Substitutions in a minibinder against a bacterial diphosphokinase

The target is 2-amino-4-hydroxy-6-hydroxymethyldihydropteridine diphosphokinase from a candidate division TA06 bacterium.

Target sequence: MDEEVAYLGLGTNIGDRLNNLIDAKSRLKSIPGIRLQKTSSVYETEPAGMSVANSFLNAAFSVMTSLSPHQLLYSLQGLESDMGRQKGMKMEPRIMDVDLLMYGSFRIQEEDLIVPHPRMHQRRFVLVPLCEIAPEAVHPVLARKVRDILLELGDEDGVRFYSEFPLKDIGER

Starting binder sequence: MEEILTLEELKEFAKSKGFQLIQLADGLFMLLKKDSKGFVRTFVVESPKPSKKFFEDKFKELDKKLQ

Computed backbone of the complex, before any changes:
């Protein structure tokens, strides 16, 4: 049985944002076939330009997984759905967004699954936390390290340190 | 002769210039400061040997961008 490394991007701007990240981490650890390896610090992100909307808290995780890319995506979508929707809304915004950023060196371009994530290389709120845990990881399409992609990106997004990730367990880095 | 700063010295130096400094990885730093419009701007800087001179120059460069 072989495992691959996968990188996940997390974001939440609704409710108790920090608790949402804690809950998502706990749920992720309970999925068979996933072993959480590293957890980034938590970053707060303001959209480019003027915004009065809620700011996001963002983090990145690395996992080792025996799940296929499709199985992993399905599990992440289940996690998002299980964390529920904002109560009482006809529209059902997600409390937690969990993006599959990279899965080993795989390059997948399908209707329901694109790996590496098609916009990760343009998003500081993805790259900053990812770079903290995996600066040397190589984007398989761009053939560049995460740290180099981040260094070349412009300074338009407001990404700031919010906190260390709370409640780290034995074996987490 | 360049003065090499410890991480704590570097954080204090950045603070004295109005920046917050966070180490993302070995030799890789994030600098944060509000621009004239009040938005937090974030800059990523590579400095394998973090000297006082290098960062003094960098802060001057970044302050121009924050105008």
């Amino acid at each position: 049985m072989d495992e691959e490394v996968a990188y996940l991007g997390l974001g939440t701007n609704i409710g108790d944002r920090l608790n949402n990240l804690i809950d998502a981490k706990s749920r992720l650890k309970s999925i068979p076939g996933i072993r959480l390896q590293k957890t980034s610090s938590v970053y707060e992100t303001e959209p480019a330009g003027m915004s009065v909307a809620n700011s996001f808290l963002n983090a990145a995780f690395s996992v080792m997984t025996s799940l296929s890319p499709h199985q992993l995506l399905y599990s992440l979508q289940g996690l998002e759905s299980d964390m529920g929707r904002q109560k009482g809304m006809k529209m059902e915004p997600r409390i937690m967004d969990v993006d599959l950023l990279m899965y080993g060196s795989f390059r997948i371009q399908e209707e329901d699954l694109i790996v590496p994530h098609p916009r990760m290389h343009q998003r500081r709120f993805v790259l900053v936390p990812l770079c903290e845990i995996a600066p040397e990881a190589v984007h398989p399409v761009l053939a560049r390290k995460v740290r180099d992609i981040l260094l070349e990106l412009g300074d338009e997004d407001g990404v700031r340190f919010y906190s260390e990730f709370p409640l780290k367990d034995i074996g987490e880095r | 002769m360049e003065e090499i700063l410890t991480l704590e010295e570097l954080k204090e130096f950045a603070k004295s210039k109005g920046f917050q400094l966070i180490q993302l990885a070995d030799g890789l730093f994030m600098l944060l400061k509000k621009d004239s419009k009040g938005f937090v701007r974030t800059f990523v800087v590579e400095s394998p040997k973090p000297s006082k001179k290098f960062f003094e120059d960098k802060f001057k460069e970044l302050d121009k961008k924050l105008q």

Every structure and every effect on binding described here is predicted by computation rather than measured.

1. Does Lys65Thr bind better or worse than the starting binder, the current lead? Lys65, on the binder's second helix, just grazes target Asp155. The prediction is worse binding, with no reliable placement on the target. A short, neutral threonine probably gives up an attraction between lysine and the acidic aspartate.

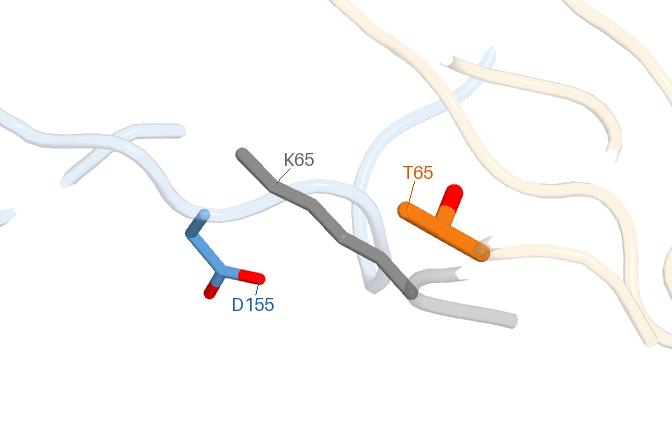
Lys65Thr beside target Asp155, with the old side chain in gray, the new one in orange and the target in blue. Each close-up shows one of several predicted models, with close polar atoms joined by dashes; only those that persist from model to model count as bonds in the text.

2. Can I order Phe43Lys, which replaces a third-strand ring resting against target Asp155, without losing binding? No, predicted binding drops, and the mutant has no dependable pose. Although lysine could in principle pair with the aspartate, the result suggests that the ring's broad surface matters more.

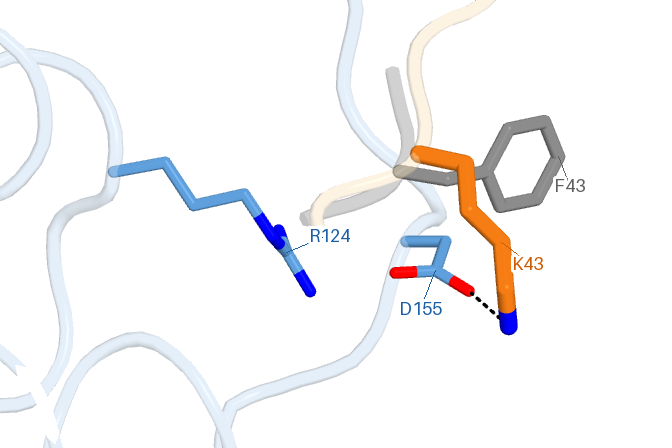
Phe43Lys with target Arg124 and Asp155.

3. Does Leu28Phe affect binding, given that this second-strand leucine lies against target Leu151? It seems to: computed binding weakens, and the complex becomes uncertain. Both side chains are hydrophobic, so the likely difficulty is fitting a larger, rigid ring.

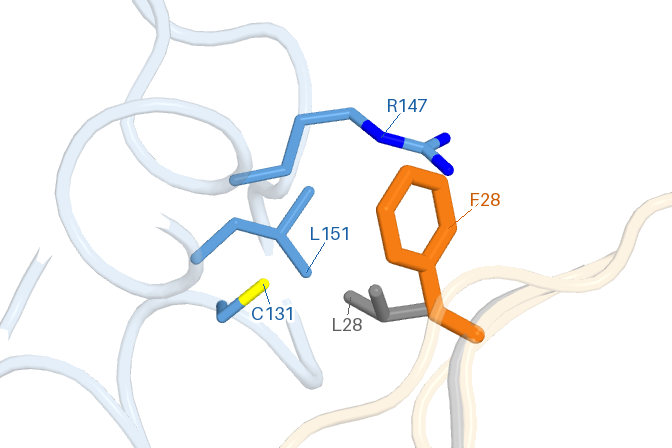
Leu28Phe laid onto the earlier pose, near target Cys131, Arg147 and Leu151.

4. Is a mutant combining Leu24Phe, Asp26Glu, Leu28Ile and Phe43Thr better or worse? In the current lead, Leu24 lightly brushes target Tyr43, Val128, Cys131, Glu132 and Leu150, and Asp26 skims target Arg147. Binder Leu28 and Phe43 meet target Leu151 and Asp155, respectively. Modelled binding is worse. No clear pose emerges, and the loss cannot be assigned to any one substitution.

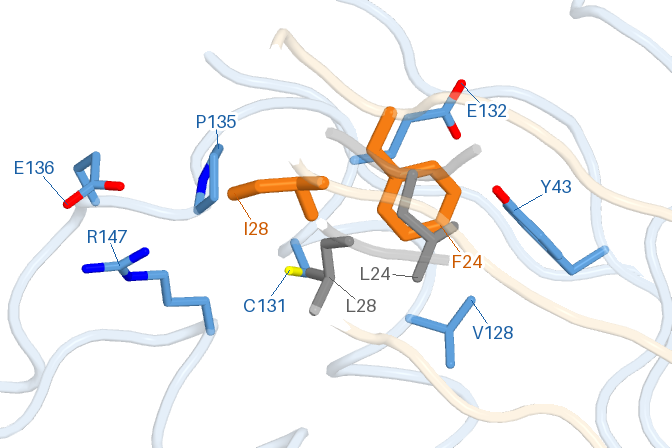
Leu24Phe and Leu28Ile among target residues including Tyr43, Val128, Glu132 and Arg147.

5. Is it safe to order Arg41Lys, where the binder's third-strand arginine only just reaches target Asp155? Yes, binding is expected to hold steady. The lysine settles against target Asp157 in a salt bridge, so keeping the positive charge may be enough. The new pairing brings no clear gain and is not carried forward.

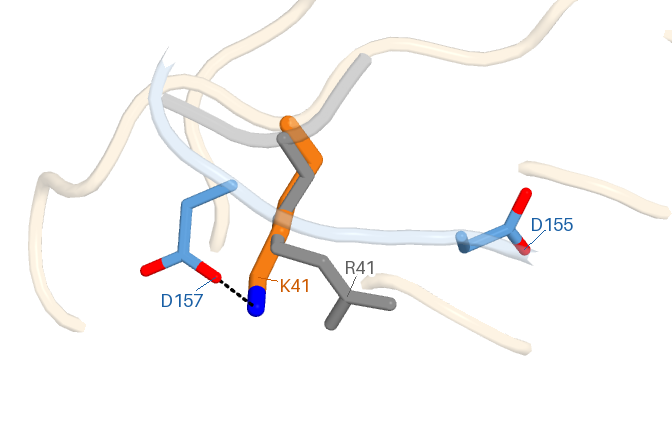
Arg41Lys with target Asp155 and Asp157.

6. Does Glu46Tyr make a difference? This third-strand glutamate forms a salt bridge with target Arg147 and leans on target Leu151. It appears to, as predicted binding weakens and the binder's placement becomes unreliable. A neutral tyrosine cannot supply the charge pairing, which plausibly explains the loss.

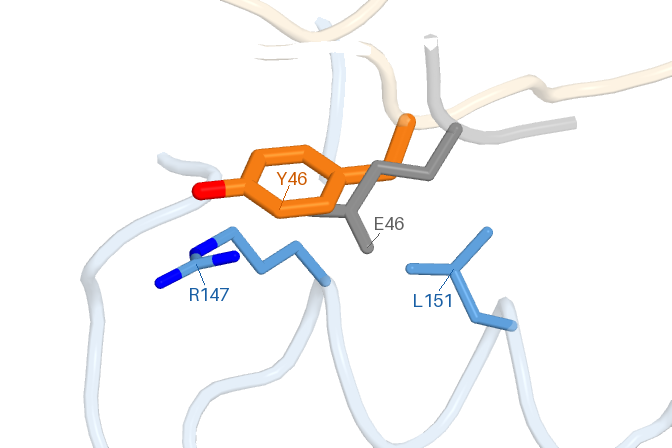
Glu46Tyr with target Arg147 and Leu151.

7. Would Leu28Val, at the binder's contact with target Leu151, raise or lower affinity? Computed affinity falls, and no convincing complex forms. Valine may be too short to reach its partner. Since phenylalanine also loses ground, the site seems to prefer leucine's particular size and shape.

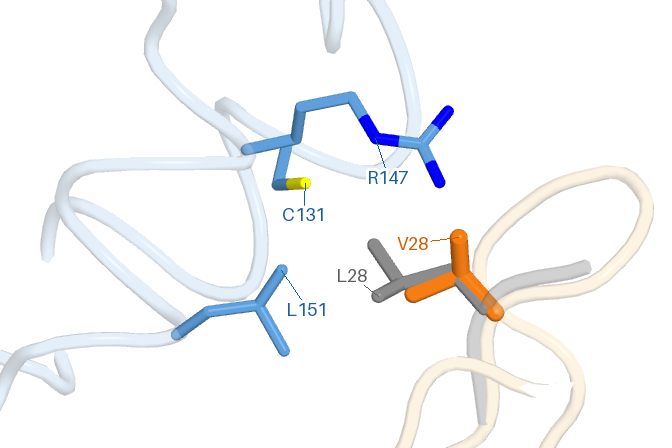
Leu28Val laid onto the earlier pose, near target Cys131, Arg147 and Leu151.

8. Can I order Gln20Arg without worry, when this first-strand glutamine makes only glancing contact with target Phe161? Yes, predicted binding improves greatly, and this mutant becomes the current lead. Arg20 forms a salt bridge with target Glu164, probably helped by its length as well as its charge. The pose shifts: binder Leu24 meets target Glu132, Phe39 meets target Arg160, and Leu32 moves from target Arg160 to Phe161. Binder Ile22 and Met30 leave target Phe161 and Val128, respectively.

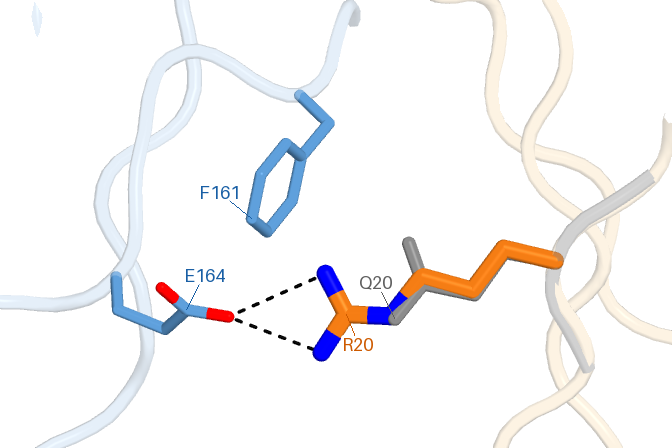
Gln20Arg with target Phe161 and Glu164, the old binder laid onto the new pose.

9. Does Leu24Asn change binding, now that this first-strand leucine rests on target Glu132? It seems to: modelled binding weakens sharply, leaving no trustworthy pose. A shorter, polar asparagine probably cannot replace leucine's nonpolar packing against the target helix.

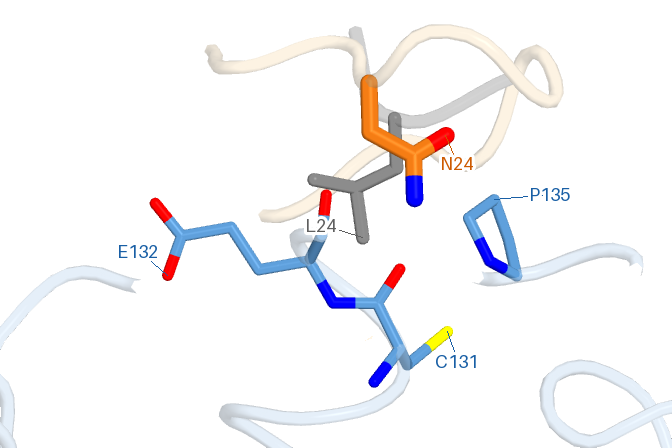
Leu24Asn laid onto the earlier pose, near target Cys131, Glu132 and Pro135.

10. How does Val44Lys compare with the current lead, whose third-strand valine sits against target Leu150? It is predicted to bind far worse, and its position on the target is unresolved. The likely cost is pushing a long, charged side chain into a hydrophobic contact.

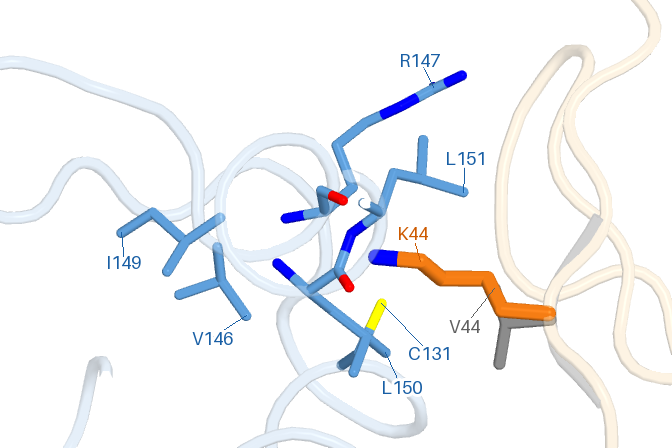
Val44Lys laid onto the earlier pose, near target residues including Cys131, Leu150 and Leu151.

11. Can I safely order Leu28Phe with Arg20 in place and binder Leu28 touching both Arg147 and Leu151 of the target? No, binding is expected to drop steeply, again without a reliable pose. The ring apparently fits no more comfortably in the shifted interface.

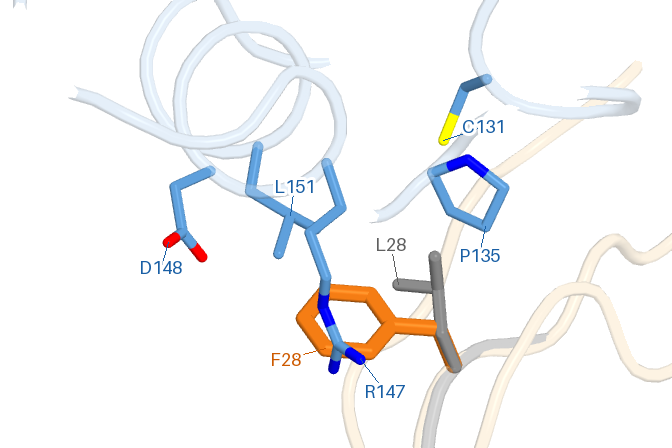
Leu28Phe laid onto the earlier pose, near target residues including Pro135, Arg147 and Leu151.

12. Does Leu32Trp matter, at a second-strand position that contacts target Phe161? It seems to: computed binding improves, and the substitution joins Arg20 in the current lead. Tryptophan spans target Arg160 and Phe161, and that wider coverage may explain the gain. As the pose shifts, binder Ile22 picks up target Tyr43 and Phe161, and Leu24 trades target Glu132 for Tyr43. The binder loses its Arg20 salt bridge and Phe39's contact with target Arg160.

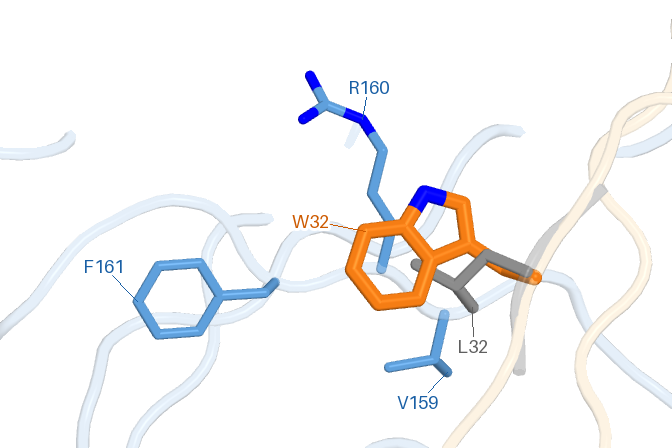
Leu32Trp with target Val159, Arg160 and Phe161, the old binder laid onto the new pose.

13. Is Phe39Thr better or worse, given that this third-strand ring now lies on target Gly49? Neither, as predicted binding is about the same, and the current lead stays. Threonine makes no lasting contact with the target, which suggests that the ring's touch on this loop contributes little.

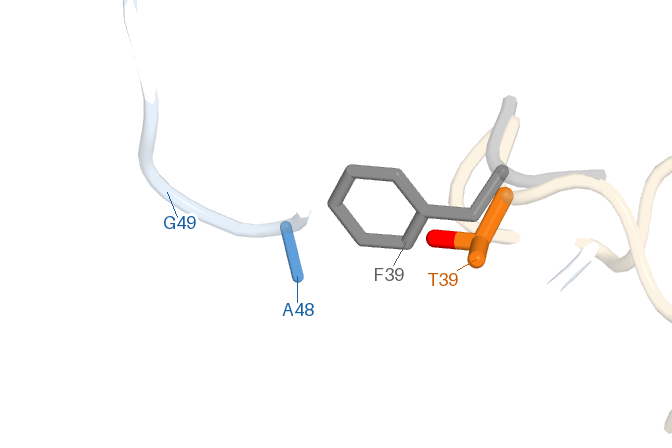
Phe39Thr with target Ala48 and Gly49.

14. Can I order Ile22Lys and keep binding, when this first-strand isoleucine nestles against target Tyr43 and Phe161? No, modelled binding drops. Lysine forms a salt bridge with target Glu132, and in the shifted pose binder Arg20 regains target Glu164. Binder Leu24 exchanges target Tyr43 and Val128 for Cys131 and Glu132, while binder Leu28 loses target Leu151. In this background, the added charge pairs apparently fail to repay the lost hydrophobic packing.

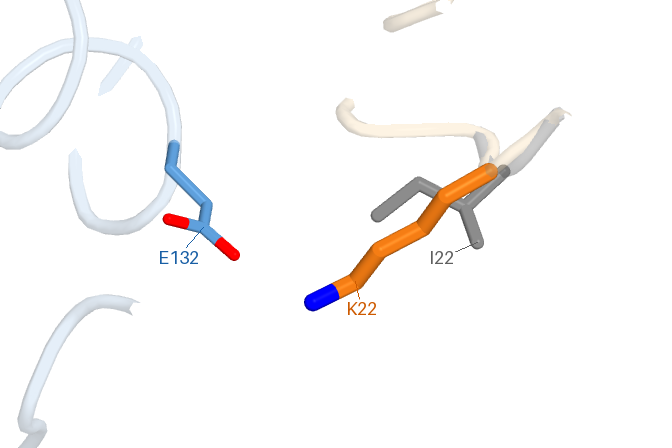
Ile22Lys with target Glu132, the old binder laid onto the new pose.

15. Does Leu24Gln affect binding, with the current lead's leucine lying against target Tyr43 and Val128? It appears to: predicted binding is much weaker, and no dependable complex emerges. Glutamine is longer than asparagine yet also fares badly, pointing to polarity as the likely problem.

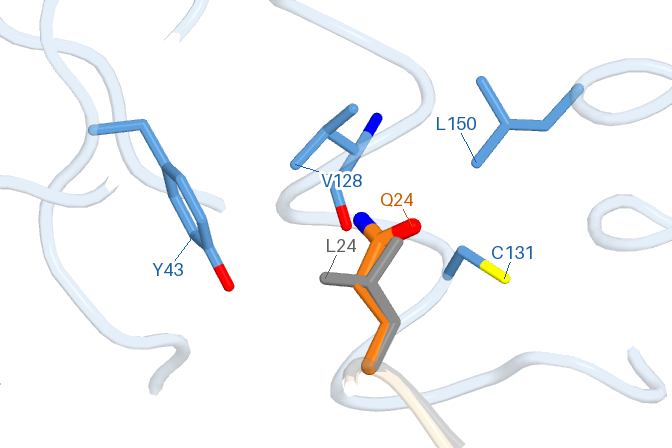
Leu24Gln laid onto the earlier pose, near target Tyr43, Val128, Cys131 and Leu150.

16. How does a mutant carrying Trp32Leu, Phe39Arg, Phe43Ile and Lys49Asn fare against the current lead? Binder Trp32 covers target Arg160 and Phe161, Phe39 touches target Gly49, and Phe43 meets target Asp155, while Lys49, in a binder loop, has no regular partner. Computed binding is far worse, with no settled pose. Removing three aromatic side chains may strip away too much packing, though their effects cannot be separated here.

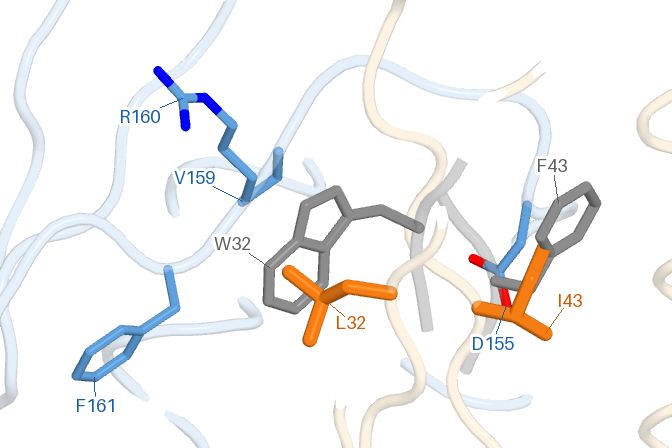
Trp32Leu and Phe43Ile with target Asp155, Val159, Arg160 and Phe161.

17. Can I order Lys15Glu, Ile22Lys, Trp32Leu and Thr42Val together without losing binding? Lys15, on the binder's first helix, has no consistent target contact. Ile22 touches target Tyr43 and Phe161, and Trp32 covers target Arg160 and Phe161. Third-strand Thr42 lies against target Arg124 and Val159, hydrogen bonding to the latter's backbone. Yes, binding is predicted to improve, and this mutant becomes the current lead. Val42 fits against target Tyr43, Arg160 and Phe161, with a backbone hydrogen bond to target Arg124. Lys22 pairs with target Glu132, Leu32 keeps target Phe161, and binder Glu15 remains unengaged. The pose shifts, restoring Arg20 to target Glu164, Leu24 to target Glu132 and Phe39 to target Arg160. Binder Leu24 leaves target Tyr43, and both it and Met30 leave target Val128. Valine may supply the packing that Ile22 gives up, making the lysine affordable, but no mutant tests it alone.

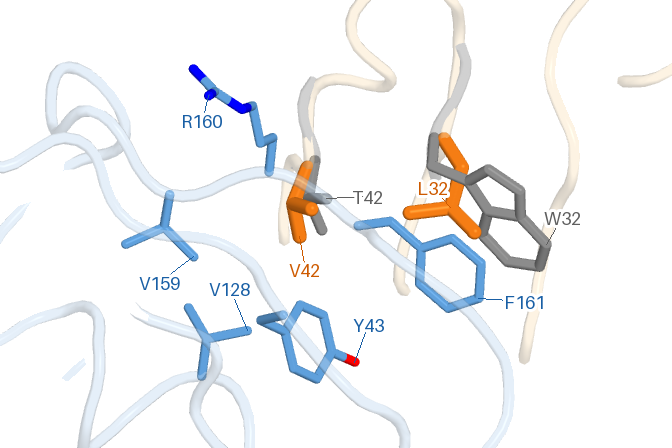
Thr42Val and Trp32Leu near target residues including Tyr43, Arg160 and Phe161, the old binder laid onto the new pose.

18. Does combining Ala25Ser, Leu28Ser, Met30Leu and Val44Leu affect binding? On the binder's strands, Ala25 touches target Pro135, Leu28 meets target Arg147 and Leu151, Met30 rests on target Tyr43, and Val44 on target Leu150. It seems to: modelled binding weakens, so none is kept. Ser25 hydrogen bonds to target Glu136, Ser28 only grazes target Pro135 and Arg147, Leu30 meets target Glu132, and Leu44 spreads over target Cys131, Arg147, Leu150 and Leu151. Binder Lys22 gains target Glu164, and Leu24 and Asp26 reach target Pro135, but Asp26 loses its backbone hydrogen bond to target Arg147, and Val42 leaves target Arg160. Lost packing at binder positions 28 and 30 may outweigh the additions, although no single cause is isolated.

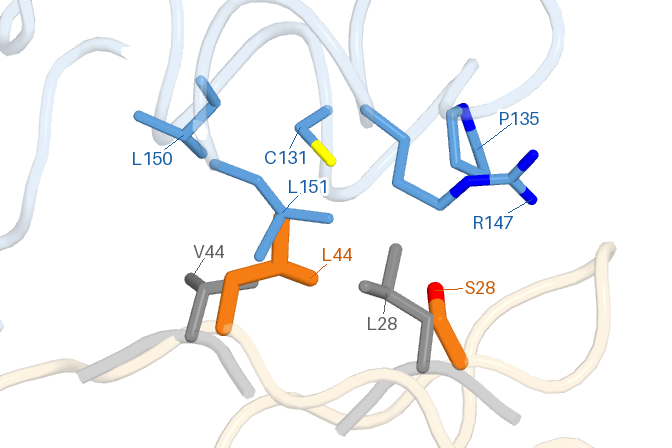
Val44Leu and Leu28Ser with target Cys131, Pro135, Arg147, Leu150 and Leu151.

The best design overall is mutant 17, which is predicted to bind far better than the starting binder and differs from it by Lys15Glu, Gln20Arg, Ile22Lys and Thr42Val.

Its sequence: MEEILTLEELKEFAESKGFRLKQLADGLFMLLKKDSKGFVRVFVVESPKPSKKFFEDKFKELDKKLQ

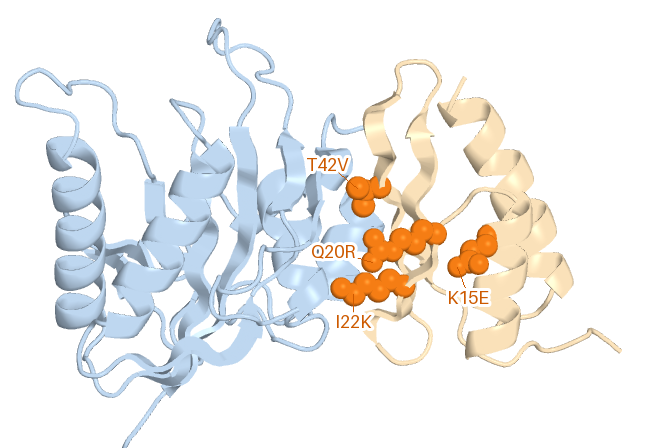
The whole final complex, with the target in pale blue, the binder in pale orange and side chains that differ from the start as orange spheres.

What does this target want from a binder? The predictions favor three strands presenting a largely hydrophobic face: leucine at 24 against target Glu132, leucine at 28 against target Arg147 and Leu151, valine at 44 on target Leu150, and phenylalanine at 43 beside target Asp155. Target Tyr43 and Phe161 appear to want nonpolar cover, which binder Met30, Leu32 and Val42 share in the best design. Tryptophan at 32 also helps in the background carrying Ile22 and Thr42.

Around that face, the predictions favor complementary charges, most clearly arginine at 20 for target Glu164, along with glutamate at 46 for target Arg147 and lysine at 65 for target Asp155. Lysine at 22 pairs with target Glu132 but is favored only in combination with other substitutions. The predictions argue against polar amides at 24, lysine at 43 or 44, a larger or smaller side chain at 28, and buying a salt bridge at the price of hydrophobic packing.